# Tuning a nanobody against holo-ACP synthase

The target is holo-ACP synthase from Flavobacteriales: MISVGNDIEEVSRFRRLLEIKPQMLQRIFSQYEWEYSLSKNQAQTLAGIWCAKEAVVKAVFNIKTIDVLDVQIQHHKSGAPYVFDILHFEMFANFEFSISISHTKNYATAICIVQKLF

The starting nanobody, numbered sequentially along its chain: QVQLVESGGGLVQAGGSLRLSCAVSGRTSDIFFMGWFRQAPGKEREFVAGITLDNGYPYVADSAKGRFTISRDNAKNSVYLQMDSLKPEDTALYYCAAQEYGKYIHATNPARYHYWGQGTQVTVSS

Predicted starting complex, target first:
């Protein structure tokens, strides 16, 4: 079984939220996601992470309804993103999640492919 | 190749403490997430705690929460499990395990781990 999710988001939305309501964003992103964004172009990075979370949620929608807050996106030292442990859902131990995040100046997008390994 | 060696097990009275160590050698740059599992006789291996080596993000199983602490020392290529307030039901063979870089990290399932140590025995007497 293979399923796919994607999402696209305007970077300016996150730039504005960082200026006006930064504490709202801190509730949405994990401590590690937030700290990761501090060393980067923060608005672009948070928009990309959000897209990845949404892409994961969409990719598994017909399998299990989850919340974006259940999904944590982390990065390897190489900069490659990965899905870190969807803790409430042991069933996903038999799955593989592949994500990719891309940005332009104005947009972030992400795709998630989920595969059941068996 | 990666090799994991556990140490620090032993016999301890209930309420006591032990500190387990896991030394990592070989291609340590390939290792991303490390976990401790335990296995009592006749039972399956169960997750105890894990940690990301890059950012030190810990994850502790509910059965050990508040009693066990996982930490890392990247300079020594080592991960530690501090076990406090030990109970007889903590008696088990404790394994260190590691996951390589990947697209998805699932902390609690032993099938997701690529490398395993030989284990160190922890025995808690009442």
């Amino acid at each position: 079984m293979i399923s796919v999710g994607n999402d696209i988001e305007e970077v300016s939305r996150f730039r504005r939220l960082l200026e006006i309501k930064p504490q709202m964003l801190q509730r949405i992103f994990s401590q590690y996601e937030w700290e990761y964004s501090l060393s980067k172009n923060q608005a672009q990075t948070l928009a990309g992470i959000w897209c990845a979370k949404e892409a994961v949620v969409k990719a598994v929608f017909n399998i299990k309804t989850i919340d974006v807050l259940d999904v944590q996106i982390q990065h390897h030292k190489s900069g490659a993103p990965y899905v870190f442990d969807i803790l409430h859902f042991e069933m996903f131990a038999n799955f593989e999640f592949s994500i990719s995040i891309s940005h332009t100046k104005n947009y972030a997008t992400a795709i998630c492919i989920v595969q059941k390994l068996f | 190749q990666v090799q994991l060696v556990e140490s620090g097990g032993g016999l301890v009275q209930a309420g006591g403490s032990l500190r387990l160590s896991c030394a990592v050698s070989g291609r340590t740059s390939d290792i991303f997430f490390m976990g401790w599992f335990r296995q009592a006789p006749g039972k399956e291996r169960e997750f105890v705690a894990g940690i990301t080596l890059d950012n030190g993000y810990p994850y502790v199983a509910d059965s050990a929460k508040g009693r066990f602490t996982i930490s890392r020392d990247n300079a020594k290529n080592s991960v530690y499990l501090q076990m406090d307030s030990l109970k007889p039901e903590d008696t088990a063979l404790y394994y260190c395990a590691a996951q390589e870089y990947g697209k998805y990290i699932h902390a609690t399932n032993p099938a997701r781990y690529h490398y395993w140590g030989q284990g160190t025995q922890v025995t808690v007497s009442s």

All structures and binding outcomes here are computed predictions, not measurements.

## 1. G56Y/Y104W

The binder's Gly56, in loop CDR2, has no steady contact, while its CDR3 residue Tyr104 rests against target Val83, Phe95, Glu96 and Phe97. How would you describe the impact of G56Y/Y104W on binding?

Result: Negative, the prediction says. The starting design remains the template.

Tyr56 only grazes target Lys77. Trp104 reaches target Asp85 and Ile86, but binder Gly102 and Lys103 lose backbone hydrogen bonds. The larger ring may displace its neighbours.

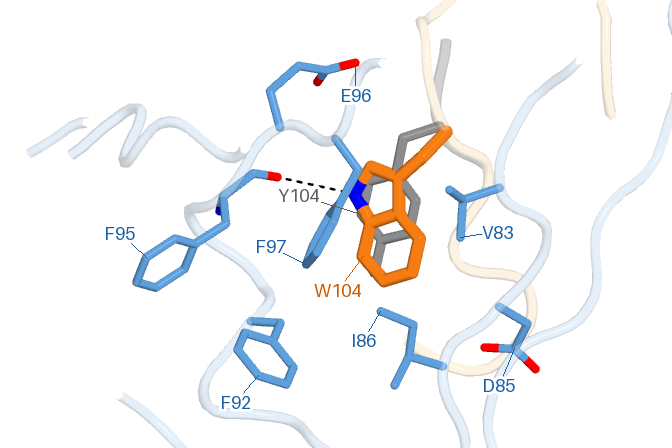
Y104W, with the old side chain gray, the new one orange, and target residues including Val83, Ile86 and Phe97 blue. Each close-up shows one of several predicted models, with close polar atoms joined by dashes; the text goes by what most predictions agree on, which may be fewer bonds.

## 2. K103G/H106S

In CDR3, Lys103 pairs backbones with target Val83 and touches Ser98, while His106 meets target Ala93. With K103G/H106S, is predicted binding increased, decreased or unchanged?

Result: Greatly increased. This becomes the template.

Gly103 keeps the pairing and adds a backbone hydrogen bond to target Glu96, as does binder Tyr104. Ser106 brushes target Asp85. Smaller residues may let the loop settle closer, though neither change is tested alone.

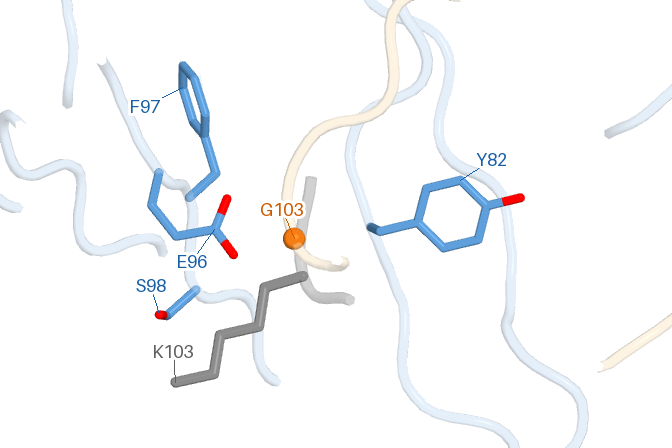
K103G beside target Tyr82, Glu96, Phe97 and Ser98.

## 3. F33Y/A107P

Phe33 in CDR1 grazes target Phe84, and Ala107 in CDR3 leans on the same residue. Does F33Y/A107P give better predicted affinity than the template has?

Result: Yes, far better. Both changes join the template.

Tyr33 now sits against target Phe84, and Pro107 touches both it and Asp85. Binder Thr52 and Asn55 gain hydrogen bonds to target Tyr82. Proline may stiffen the loop in a useful shape, but the credit belongs to the pair.

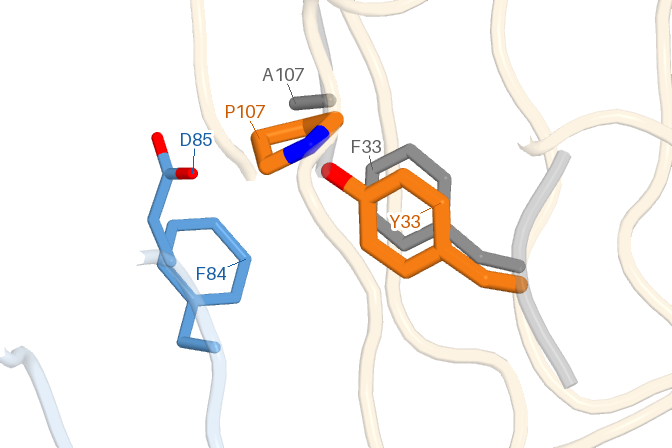
A107P and F33Y with target Phe84 and Asp85.

## 4. G102Y/P107A

The backbone of CDR3's Gly102 hydrogen-bonds to target His76, and Pro107 covers target Phe84 and Asp85. What consequence does G102Y/P107A have?

Result: Predicted binding becomes much weaker, so the template stays.

Tyr102 trades the His76 bond for contact with target Glu96, and Ala107 loses target Asp85. CDR2 contacts go too, suggesting that glycine, proline or both help position the wider interface.

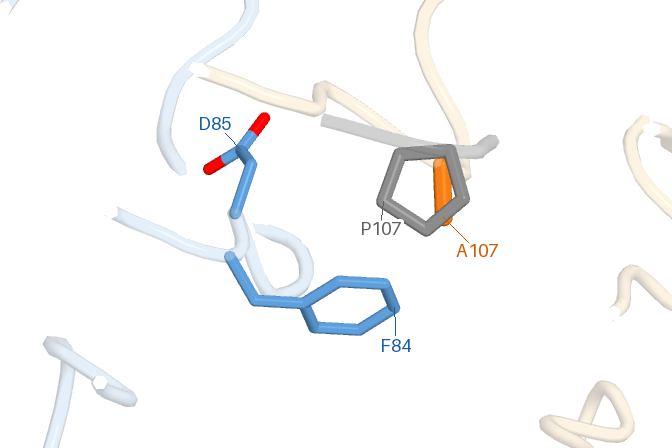
P107A next to target Phe84 and Asp85.

## 5. T52V/Y101K

Thr52 in CDR2 hydrogen-bonds to target Tyr82, and Tyr101 in CDR3 lies against target Glu96. Does T52V/Y101K leave the target more firmly bound?

Result: No, far less firmly in the model.

Val52 touches target Phe84 but lacks the hydroxyl needed for the Tyr82 bond. Lys101 finds no steady partner, although its charge complements Glu96. Either loss could be responsible.

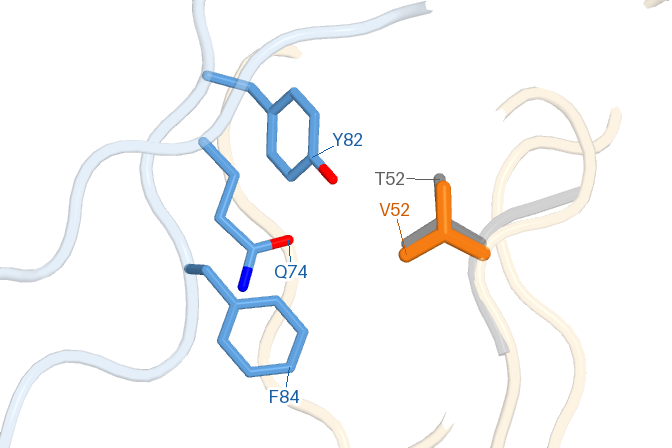
T52V among target Gln74, Tyr82 and Phe84.

## 6. G103K/Y104D

Binder Gly103 pairs with target Val83, while Tyr104 nestles among target Val83, Asp85, Ile86, Phe92 and Phe97. What happens if we go with G103K/Y104D?

Result: Binding is predicted to get much weaker.

Lys103 touches target Glu96 and Ser98 but loses the pairing. Asp104 gives up target Ile86 and Phe92 and sits near the similarly negative Glu96. An acid probably suits this largely hydrophobic patch poorly.

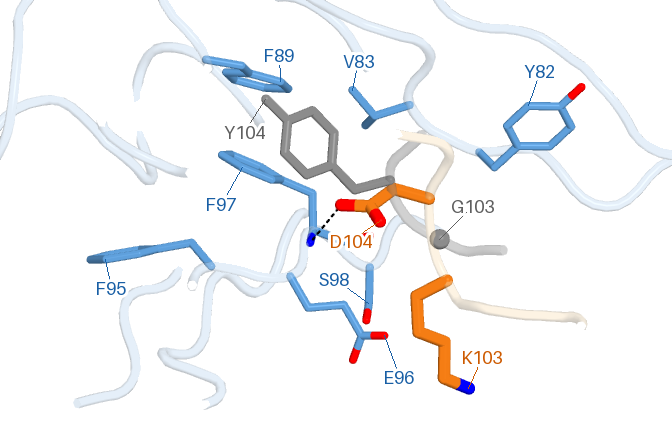
Y104D and G103K with target residues including Val83, Glu96 and Phe97.

## 7. S106H/R112V

In CDR3, Ser106 hydrogen-bonds to target Phe84 and Asp85. Arg112 bonds to the target backbone at Ala93 and Phe95 and forms a salt bridge with Glu96. What is the likely impact of S106H/R112V?

Result: Strongly negative for predicted binding.

His106 keeps serine's bonds and reaches target Ala93. Val112 retains only its contact with Ala93, so the loss of arginine's polar network is the likelier cause.

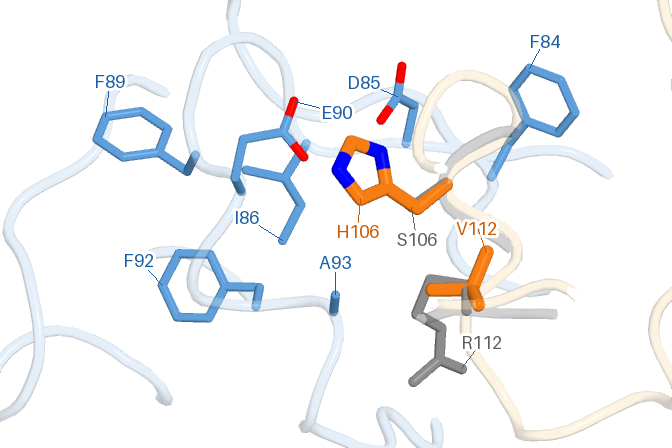
S106H and R112V near target Phe84, Asp85, Glu90 and Ala93.

## 8. T52L/N109K

Binder Thr52 bonds to target Tyr82, while Asn109 in CDR3 skims target Glu90 and Ala93. Does T52L/N109K increase binding, decrease it or leave it unchanged?

Result: Computed binding decreases.

Leu52 presses against target His76 and Tyr82, and Lys109 meets target Glu90 without a salt bridge. These contacts apparently cannot replace the Tyr82 hydrogen bonds lost from binder positions 52 and 55.

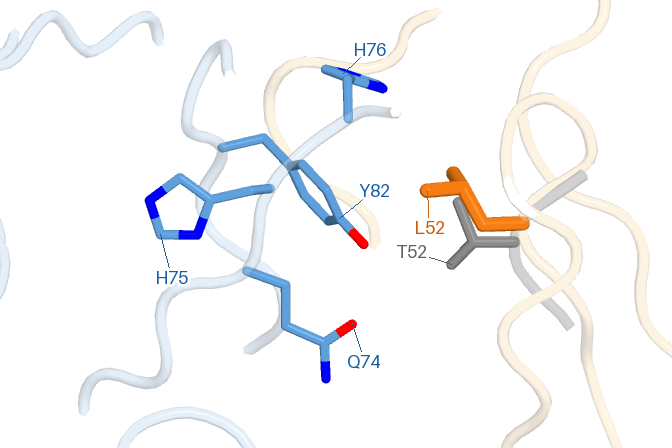
T52L with target Gln74, His75, His76 and Tyr82.

## 9. A111V/R112N

Ala111 in CDR3 just reaches target Ala93, and Arg112 holds target Ala93, Phe95 and Glu96. Does A111V/R112N improve on the template's affinity?

Result: No, predicted affinity is poorer.

Both new side chains rest on target Ala93, but the salt bridge and arginine's hydrogen bonds vanish. Asparagine is uncharged and probably too short to substitute.

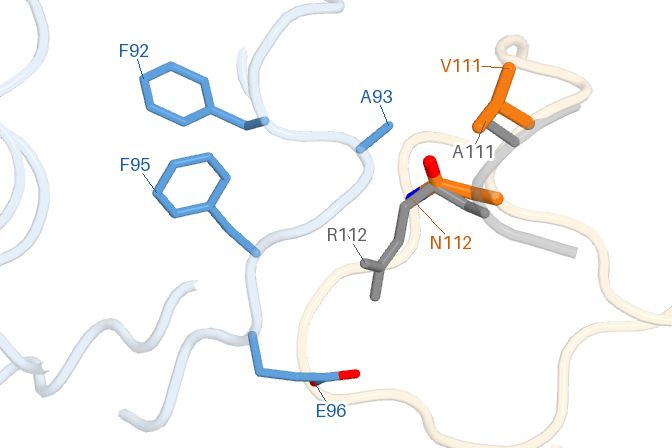
R112N and A111V beside target Phe92, Ala93, Phe95 and Glu96.

## 10. G103F/Y104E

Binder Gly103 lies along target Val83, and Tyr104 covers the patch around target Ile86 and Phe97. What does G103F/Y104E do to binding?

Result: It is predicted to become much weaker.

The variant cannot be placed reliably, so contacts offer no explanation. Crowding at 103 and a charge facing hydrophobic residues are plausible guesses.

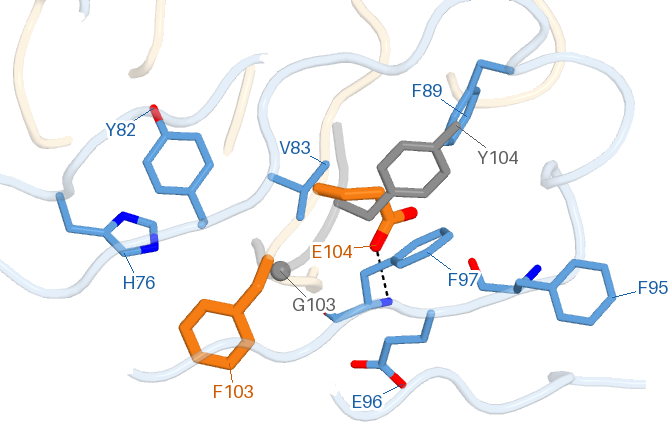
Y104E and G103F with target residues including Val83, Glu96 and Phe97.

## 11. G103K/R112K

Binder Gly103 bonds to target Val83, and Arg112 bridges to target Glu96. Is the target held more firmly with G103K/R112K?

Result: No, less firmly, as modelled.

Lys103 swaps its Val83 bond for one to target Glu96. Lys112 stays positive but only touches target Ala93. Charge alone seems insufficient there, perhaps because arginine's branched tip can bond in several directions.

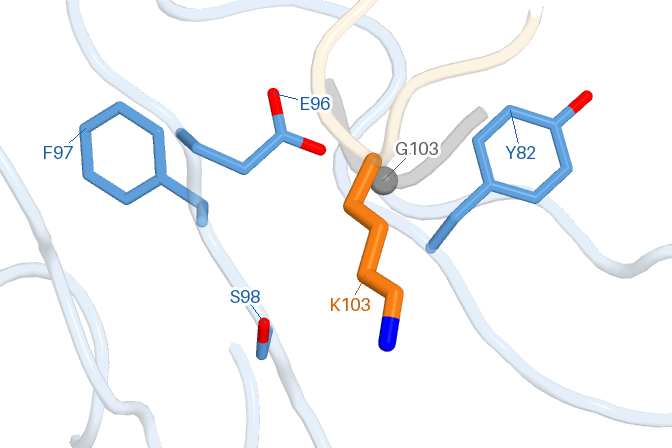
G103K near target Tyr82, Glu96, Phe97 and Ser98.

## 12. T52I/D54I

In CDR2, Thr52 bonds to target Tyr82, while Asp54 bonds to target His76 and touches Lys77. What happens with T52I/D54I?

Result: Predicted binding gets far weaker.

Ile52 makes only glancing contacts, Ile54 keeps just target Lys77, and binder Asn55 loses its bonds to target His75 and Tyr82. Hydrocarbon side chains appear unable to sustain this polar network.

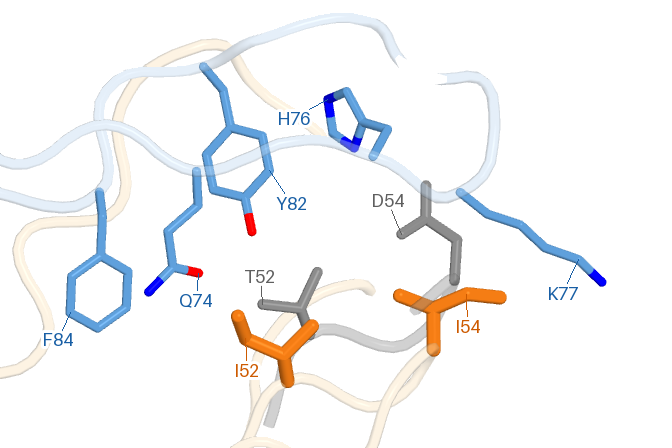
D54I and T52I with target residues including His76, Lys77 and Tyr82.

## 13. T52F/G103I

Binder Thr52 and Gly103 hydrogen-bond to neighbours on a target strand, Tyr82 and Val83. How would you rate the impact of T52F/G103I?

Result: Strongly negative, according to the prediction.

No dependable arrangement of the complex emerges to show why. Both changes add bulk where there may be little room.

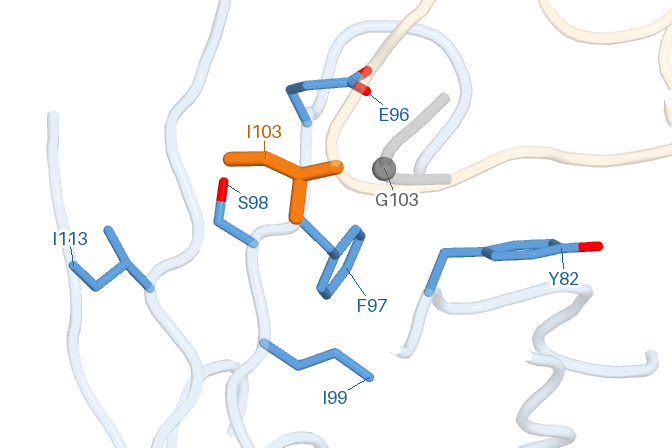
G103I, laid onto the template's pose, near target Tyr82, Glu96, Phe97 and Ser98.

## 14. D54G/Y101N

Binder Asp54 engages target His76 and Lys77, and Tyr101 leans on target Glu96. Would you classify binding after D54G/Y101N as increased, decreased or unchanged?

Result: Sharply decreased in the model.

Asn101 still touches target Glu96, but Gly54 loses target His76, and binder Asn55 releases target Tyr82. Glycine may loosen CDR2, though removing the ring at 101 could also matter.

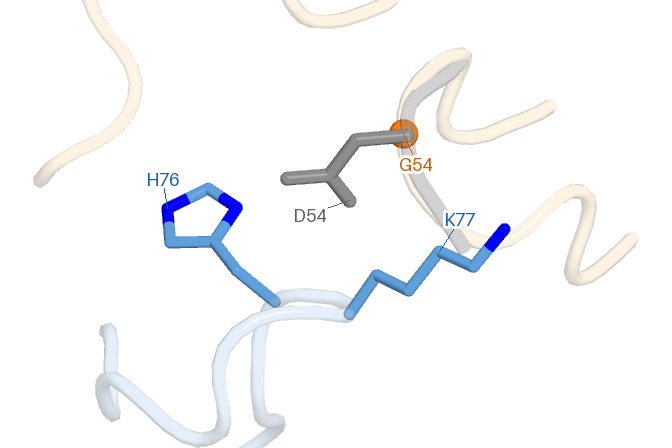
D54G beside target His76 and Lys77.

## 15. T52V/D54W

Binder Thr52 and Asp54 hydrogen-bond to target Tyr82 and His76, respectively. Does T52V/D54W offer better affinity than the template?

Result: No, much poorer affinity is expected.

Trp54 lies against target His76 and Lys77 and bonds to the His75 backbone, while Val52 hardly makes contact. Both original hydrogen bonds disappear along with those of binder Asn55, probably outweighing the gains.

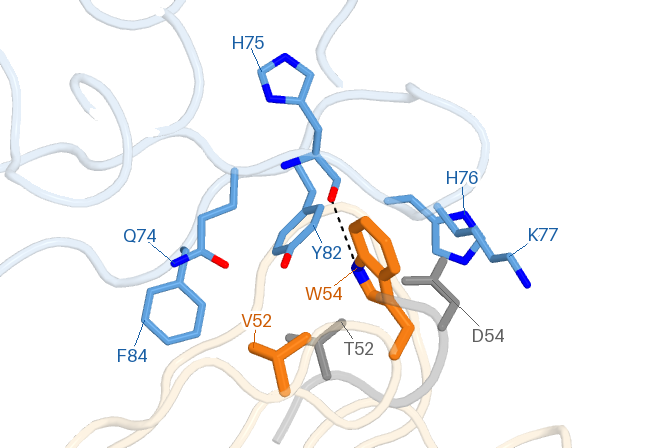
D54W and T52V with target residues including His75, His76, Lys77 and Tyr82.

## 16. I105L/R112N

In CDR3, Ile105 pairs backbones with target Val83 and touches Tyr82 and Phe84. Arg112 grips target Ala93, Phe95 and Glu96. What follows from I105L/R112N?

Result: Computed binding becomes much weaker.

Leu105 keeps the pairing but loses target Tyr82, as do binder Thr52 and Asn55. Asn112 again touches only target Ala93. Isoleucine's shape may matter, but its effect cannot be separated from the loss of arginine.

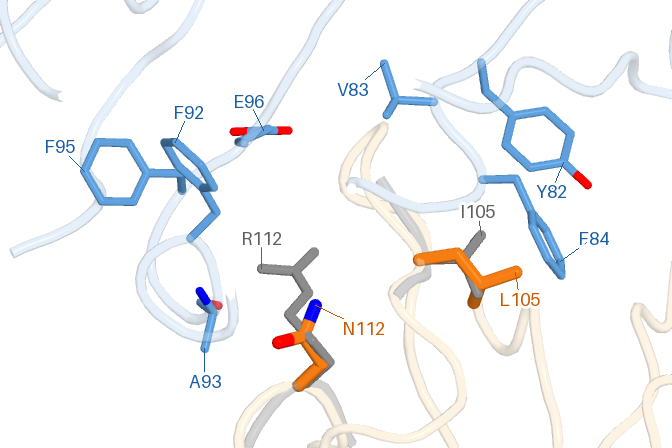
I105L and R112N with target residues including Tyr82, Phe84, Ala93 and Glu96.

## What this target wants

The best design comes from step 3. It carries F33Y/K103G/H106S/A107P and is predicted to bind far better than the starting nanobody.

Its sequence is: QVQLVESGGGLVQAGGSLRLSCAVSGRTSDIFYMGWFRQAPGKEREFVAGITLDNGYPYVADSAKGRFTISRDNAKNSVYLQMDSLKPEDTALYYCAAQEYGGYISPTNPARYHYWGQGTQVTVSS

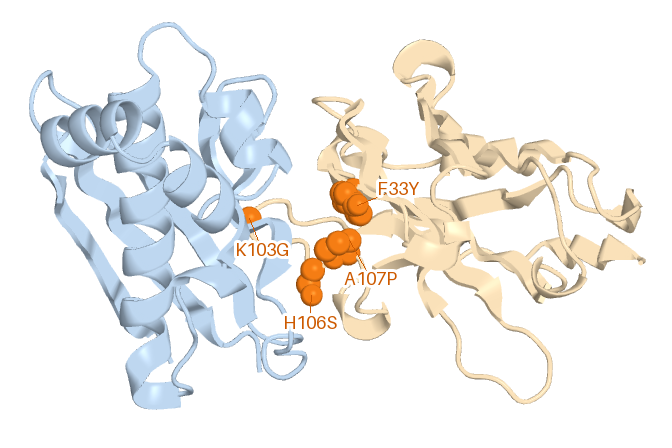
The final complex, with the target pale blue, the binder pale orange and the changed side chains as orange spheres.

The predictions favor a CDR3 whose backbone pairs with the target strand at Val83 and Phe84, with glycines at 102 and 103, a small serine at 106 and proline at 107. Binder Tyr104 covers the hydrophobic patch, while Tyr33, Ile105 and Pro107 gather around target Phe84.

They also favor polar anchors: binder Thr52, Asp54 and Asn55 for target His75, His76 and Tyr82, and binder Arg112 for target Glu96 and the nearby backbone.

Because changes come in pairs, individual preferences remain inferences. Still, the predictions argue against bulk at binder positions 102 and 103, acids at 104, hydrophobic replacements at 52 and 54, and giving up Tyr101 or Arg112.